Designing a minibinder against a TIP20 domain-containing protein

The target is a TATA-binding protein interacting (TIP20) domain-containing protein from the tapeworm Hydatigena taeniaeformis, and the sequence used may be just one domain of it. The site is a mostly helical surface, with leucines and isoleucines bordered by polar and charged residues.

Target sequence: MIKLLHLIIETHAYESYKELADTLNEITQTAISDPFYRVCYEGMDLAQILVQRKPLDQIPSMVTLFPVLLNELKMDKCDLELKEKAMDAVSNFIEQLGQDLSPDCLQETLNQFTNYLDSETTRISAIRSLSVIYAYGVTLKKAVLI

Starting binder: GGGEEGGGSEEEKEEKLLKIIKEDRKDFKELKKKIKKVIEEEEDEEIKFAKIAKLAKKAEPKALRTERRKLRILQ

Modelled complex:
């Protein structure tokens, strides 16, 4: 079911699913928090396509998804694939929403990515996630400050 | 070369791998230290992100090469 929703969002204009936006947000939050590996993974994947395709009037609801994703990143997960997916999703949200996200959430994300550098199993994904947010910082600050 | 039967070659692989892991651990410890310093010292959120991301971007090529070296030894 969640994979079908992902396909619909990927292949349709927002106007086609606009009336379902609140329902999609609720489904996404529930799926991300689900203890079953496959549901959790697909929920994070759905969140990623939603934020990549978000219209301006959906930014507040996308911002509310970020703490849910960040909580998944903070959990001590046994499954490496889930840890990597959480890092990917969180970094995509920062890339797409950075200026709208709270400074506290951004700080906590940096702390979590930095901690993932300690483990040989997660450090490559952590470096890549940190590198993804570079484009956001470089575009905005290098153009202004340097 | 020599040493224990059949174990000499595997022992040499283990010793080489441990050396690479130790070097890798030192490199990441240094990177983490630099990132933590930026987090503590930089007040501007966007500059903080840019500096940390730049450090990660600079470290990424060697980190990937070292990972490939470890995998070749384990092969």
């Amino acid at each position: 079911m969640i994979k079908l929703l992902h396909l619909i969002i990927e292949t349709h204009a927002y106007e086609s699913y606009k009336e379902l936006a609140d329902t999609l947000n609720e489904i996404t939050q529930t799926a991300i928090s689900d203890p079953f590996y496959r549901v959790c993974y697909e929920g994070m994947d759905l969140a990623q396509i939603l934020v990549q395709r978000k219209p301006l009037d959906q930014i507040p609801s996308m911002v509310t998804l970020f703490p849910v994703l960040l909580n998944e990143l903070k959990m001590d997960k046994c499954d490496l694939e889930l840890k990597e997916k959480a890092m990917d999703a969180v970094s995509n949200f920062i890339e797409q929403l950075g200026q709208d996200l709270s400074p506290d959430c951004l700080q906590e994300t940096l702390n979590q990515f930095t901690n993932y550098l300690d483990s040989e199993t997660t450090r490559i994904s952590a470096i890549r996630s940190l590198s993804v947010i570079y484009a956001y910082g470089v575009t905005l600050k290098k153009a202004v400050l340097i | 070369g020599g040493g224990e039967e059949g174990g000499g070659s595997e022992e040499e692989k283990e010793e080489k791998l441990l050396k690479i892991i130790k070097e890798d651990r030192k490199d990441f410890k240094e990177l983490k230290k630099k990132i933590k310093k930026v987090i503590e010292e930089e007040e501007d959120e966007e500059i903080k992100f840019a500096k940390i991301a730049k450090l990660a971007k600079k470290a990424e090529p060697k980190a990937l090469r070292t990972e490939r070296r470890k995998l070749r030894i384990l092969q």

The 75-residue binder meets the site with two helices. Below, residues numbered up to 75 are the binder's, and higher numbers are the target's. All structures are models, and every effect on binding comes from a calculation, not an experiment. Each candidate is made from, and compared with, the best design so far, called the reference.

Candidate 1 combines L31F and I39V in the first helix. L31 rests on target I127, while I39 only grazes L110 and its neighbors. Predicted affinity decreases, and no reliable binding mode emerges. The phenylalanine may crowd its place, or the valine may pack too loosely; the pair cannot separate these possibilities.

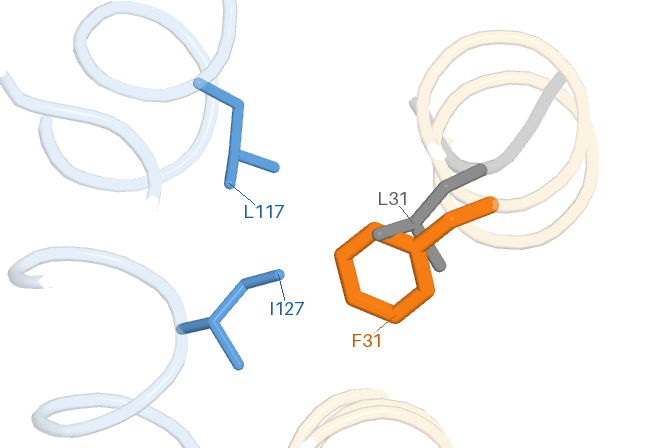
L31F near target L117 and I127, with the old side chain gray, the new one orange and target residues blue. Only one of the repeated predictions is pictured each time, with dashes for its possible hydrogen bonds; the discussion ignores those that don't recur across predictions.

Candidate 2 makes A56E in the second helix, where the alanine lies against target L130. It scores far below the reference, and its position on the target is uncertain. A likely cause is that a longer, charged side chain is forced into a tight, nonpolar spot.

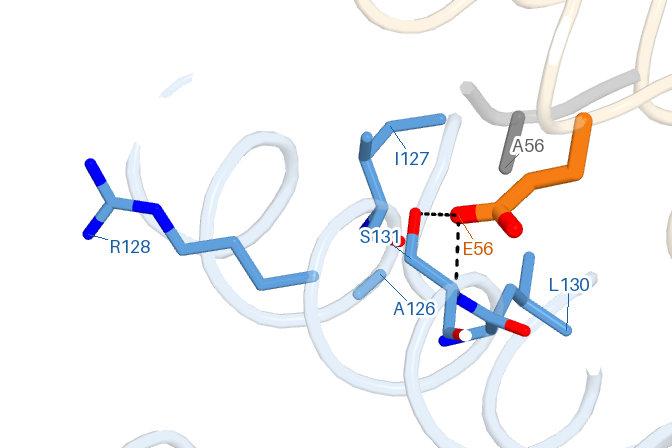
A56E with target I127, R128, L130 and S131.

Candidate 3 pairs L31Y with F49Y. L31 touches target I127, and F49 sits among I94, L106, L110 and I133. The pair is expected to reduce affinity and yields no dependable complex. Both mutations bring a hydroxyl into hydrophobic surroundings, and either could be costly.

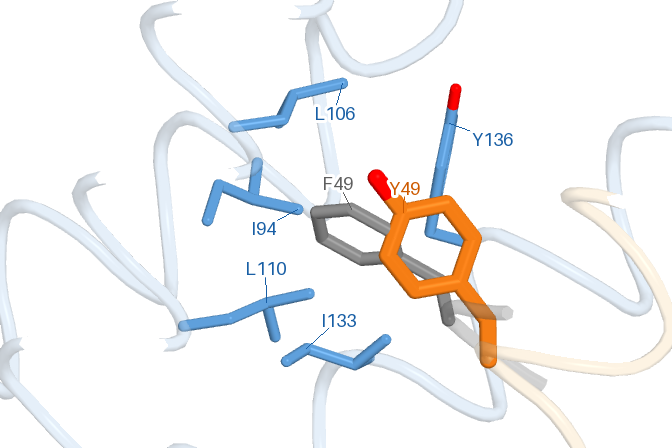
F49Y with target I94, L106, L110, I133 and Y136.

Candidate 4 introduces F49D and A53G. F49 occupies that same hydrophobic patch, and A53 meets target I133 and Y134. The change is predicted to be harmful, with no trustworthy placement of the binder. Burying aspartate is generally unfavorable, and glycine tends to loosen helices, so both may contribute.

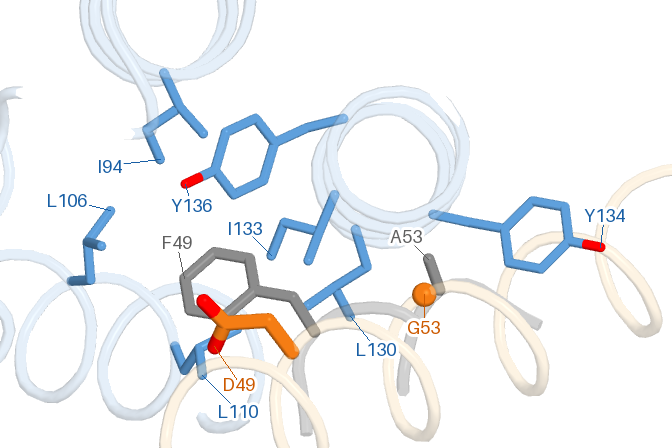
F49D and A53G with target I94, L106, L110, I133 and Y134.

Candidate 5 makes F28L in the first helix, replacing a ring that lies across target L117, R123 and I127. Predicted affinity falls, and the docking becomes unreliable. Leucine probably covers too little of this broad surface.

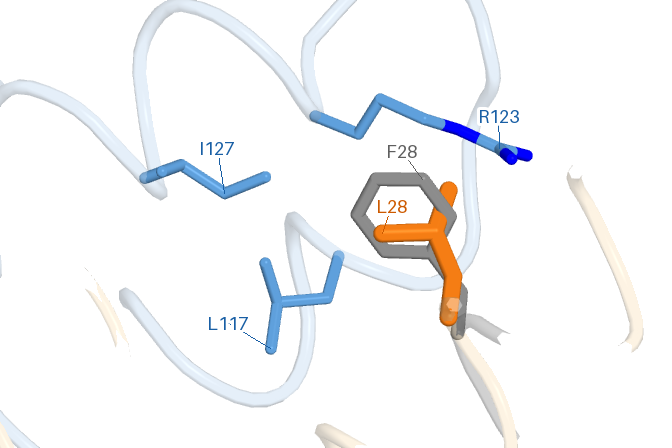
F28L with target L117, R123 and I127.

Candidate 6 makes D44A in the loop between the helices, where the aspartate forms a salt bridge with target K141. It scores below the reference and lacks a convincing bound structure. Alanine cannot make the bridge, though it may also remove a stabilizing cap at the start of the second helix.

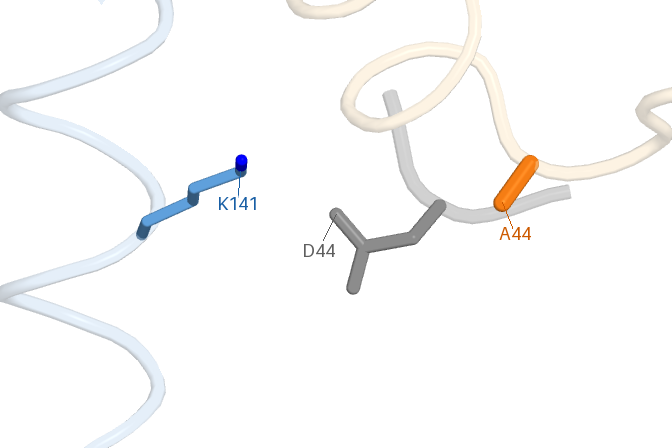
D44A beside target K141.

Candidate 7 makes K32Y in the first helix. The lysine leans on target T114 and forms a salt bridge with D118. The mutation is expected to reduce affinity, and the modelled complex is too uncertain to interpret. Losing the positive partner for D118 is a plausible reason.

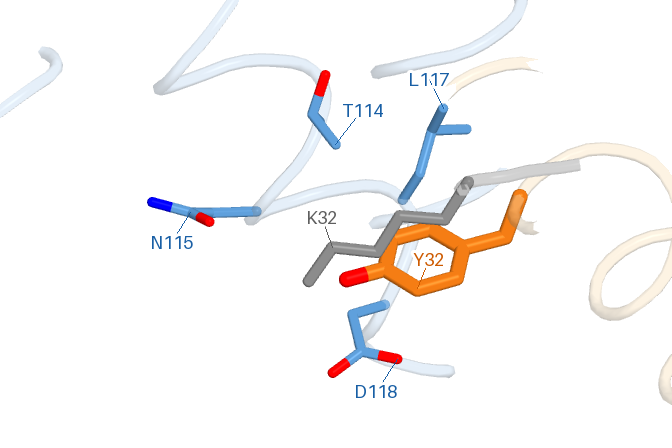
K32Y with target T114, N115, L117 and D118.

Candidate 8 makes E60A in the second helix. The glutamate touches target I127, pairs with R128 and hydrogen-bonds to S131. The mutation is predicted to be harmless but is not kept. Alanine retains only the I127 contact, suggesting that the polar interactions barely repay the cost of taking glutamate out of water.

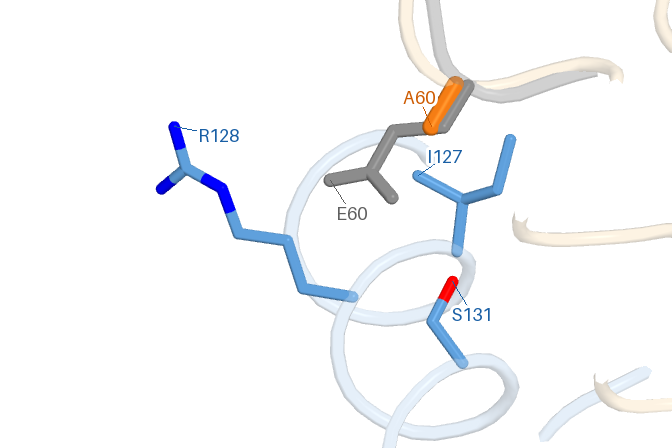
E60A with target I127, R128 and S131.

Candidate 9 makes A56L, again at the alanine facing target L130. Predicted affinity drops sharply, with no credible binding mode. Since a hydrophobic replacement fares as badly as a charged one, the limit here appears to be space.

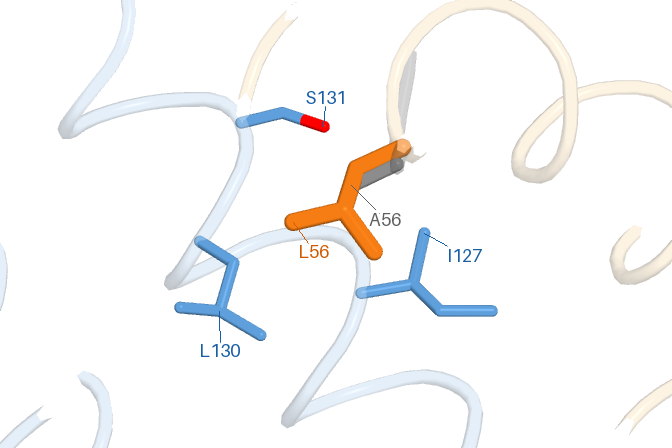
A56L with target I127, L130 and S131.

Candidate 10 combines E45M and E46Q at the start of the second helix. E45 touches target L106; E46 hydrogen-bonds to Y136, lies against L140 and pairs with K141. Predicted affinity increases, and this becomes the reference. M45 spreads over P103, L106 and Q107, while Q46 stays against Y136 and L140 without the hydrogen bond or salt bridge. Wider nonpolar packing may outweigh those losses, but neither mutation is tested alone.

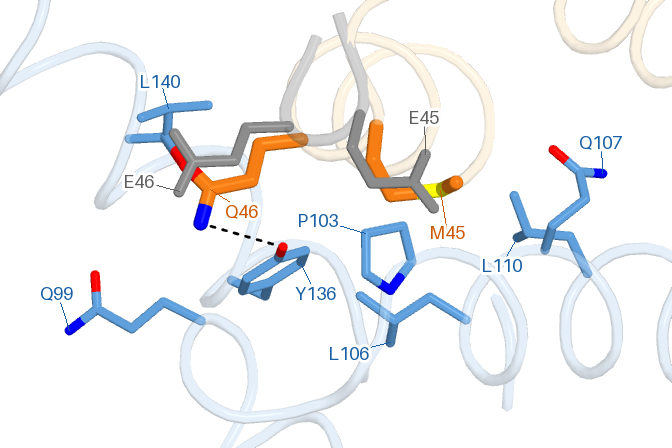
E45M and E46Q with target P103, L106, Q107, Y136 and L140.

Candidate 11 introduces I21R in the first helix and K57R in the second. I21 hardly reaches target E120, and K57 contacts S131 and Y134. The pair is expected to enhance affinity and is carried forward. R21 forms a salt bridge with E120, which binder K70 now also touches, while R57 keeps much the same partners as the lysine. The new charge pairing may help, although this comparison cannot assign the gain.

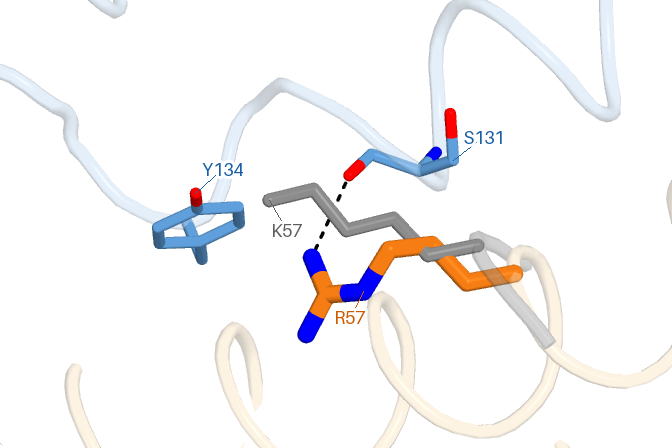
K57R with target S131 and Y134.

Candidate 12 pairs D24Y with A50I. D24, in the first helix, forms a salt bridge with target R123; A50, in the second, only brushes Y134 and L140. It scores below the reference. Y24 rests on R123 without the charge pairing, I50 gains no firm contact, and binder K70 leaves E120. The lost bridge may matter, but so may the bulk at position 50.

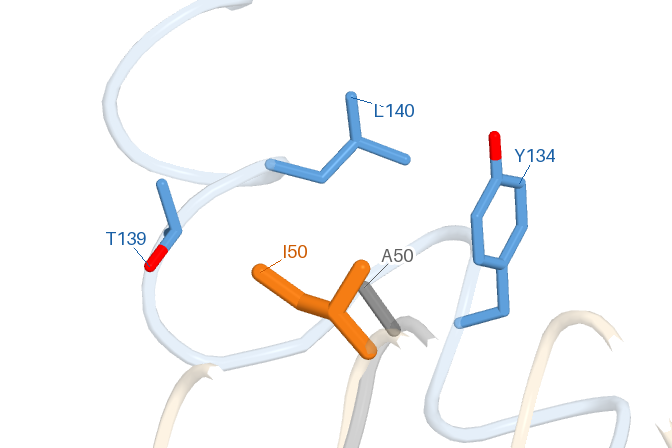
A50I with target Y134, T139 and L140.

Candidate 13 combines the reversion R21I with K70I, late in the second helix. Both old residues form salt bridges with target E120, and K70 also lies near the like-charged R123. The pair is predicted to be harmful. I21 scarcely meets E120, and I70 makes no lasting contact. Binder R25 pairs with E120 instead, apparently without making up for the two lost partners.

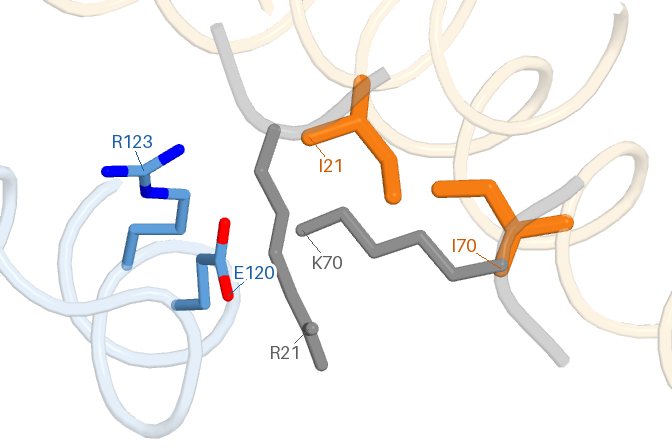
K70I and R21I with target E120 and R123.

Candidate 14 makes the reversion R57K. The arginine lies against target S131 and Y134 and hydrogen-bonds to the S131 backbone. Predicted affinity is essentially unchanged, so R57 stays. Lysine keeps the packing without that bond. Either residue seems adequate, which points to I21R as the main source of the gain in candidate 11.

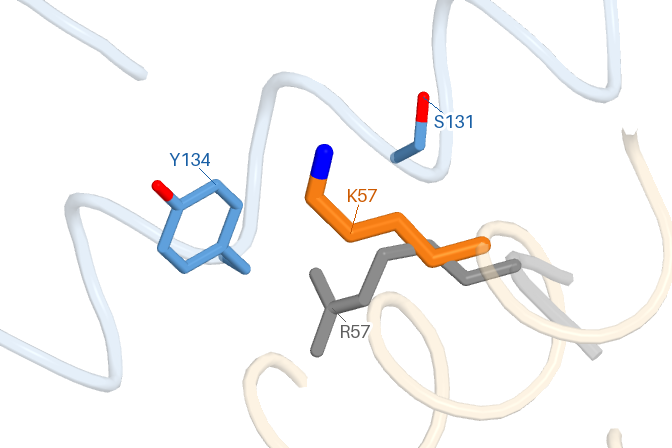
R57K with target S131 and Y134.

Candidate 15 makes E60M, replacing the glutamate that touches target I127 and pairs with R128. It scores above the reference and takes its place. Methionine lies along both I127 and R128. It probably gains nonpolar contact that alanine is too short to make, without glutamate's cost of shedding water.

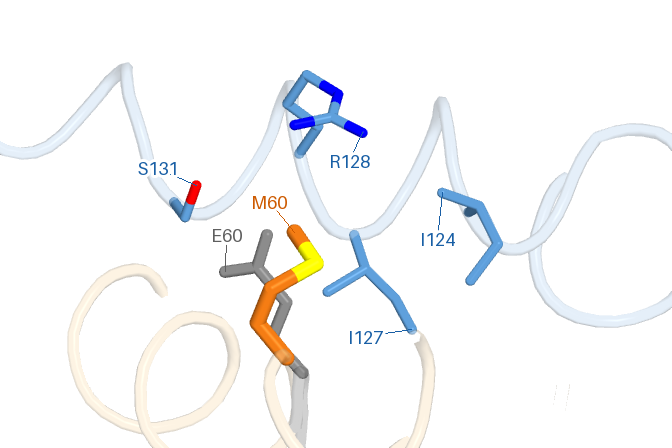
E60M with target I124, I127, R128 and S131.

Candidate 16 makes F49L, where the ring contacts target I94, L106, L110, I133 and Y136. The mutation is predicted to be helpful and is kept. Leucine touches only L110 and I133, and binder Q46 shifts from Y136 to Q99. The contacts do not explain the gain; perhaps the smaller side chain lets the helix settle more comfortably.

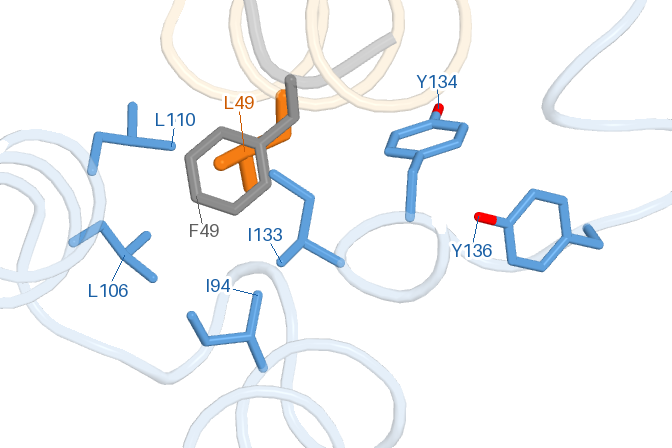
F49L with target I94, L106, L110, I133 and Y136.

Candidate 17 makes K48R in the second helix. The lysine hydrogen-bonds to target Q107 and rests on L110. The candidate scores about level with the reference, so K48 remains. Arginine reproduces both interactions, suggesting that either long hydrogen-bond donor serves.

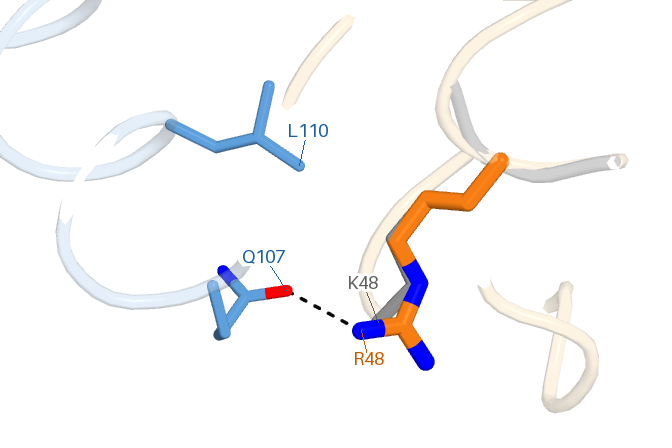
K48R with target Q107 and L110.

Candidate 18 combines K32F and L49V. K32 touches target T114 and pairs with D118, while L49 meets L110 and I133. Predicted affinity decreases steeply. F32 lies on T114 and L117 with no salt bridge, and V49 trades I133 for L106. The lost charge echoes candidate 7, but valine's shorter reach and poorer fit to helices may share the blame.

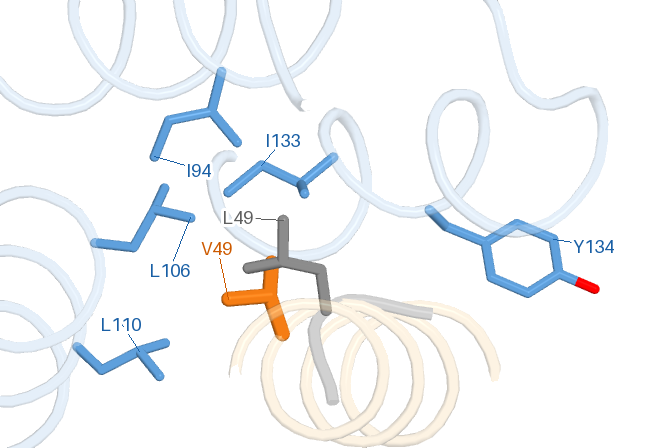
L49V with target I94, L106, L110, I133 and Y134.

The best design is candidate 16, which carries I21R, E45M, E46Q, F49L, K57R and E60M. It scores far above the starting binder, and its interface is modelled with confidence.

Final binder: GGGEEGGGSEEEKEEKLLKIRKEDRKDFKELKKKIKKVIEEEEDMQIKLAKIAKLARKAMPKALRTERRKLRILQ

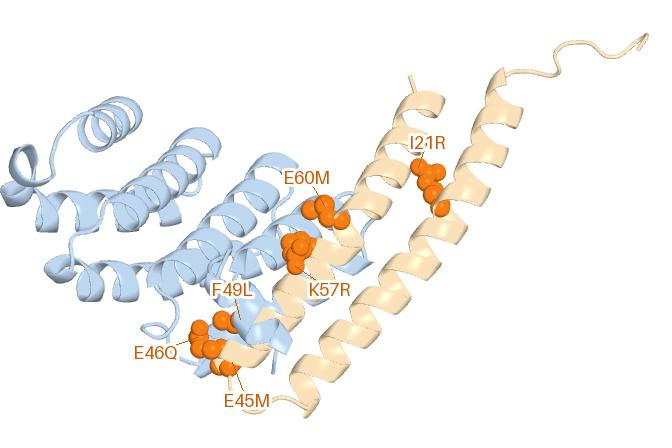
The final complex, with the target pale blue, the binder pale orange and side chains that differ from the start as orange spheres.

The predictions favor a hydrophobic strip fitted closely to the target's helices. Binder F28 and L31 cover target L117 and its neighbors, L49 and I52 meet L110 and I133, and M60 lies over I127 and R128. M45 extends the strip to P103 and L106, though its benefit is seen only together with Q46. Size matters in both directions: phenylalanine is preferred to leucine at 28, leucine to phenylalanine at 49, and alanine to either larger residue tried at 56.

Around the strip, the predictions favor complementary charges: R21 and K70 for target E120, K32 for D118 and, less certainly, D24 for R123. D44 is worth retaining, although its bridge to K141 is absent from the final model. Positions 48 and 57 accept lysine or arginine, and the salt bridge at 60 is dispensable. The changes to avoid are bulk at 56, aromatic replacements for K32 and, on the evidence of paired mutations only, larger rings at 31 and polar groups at 49.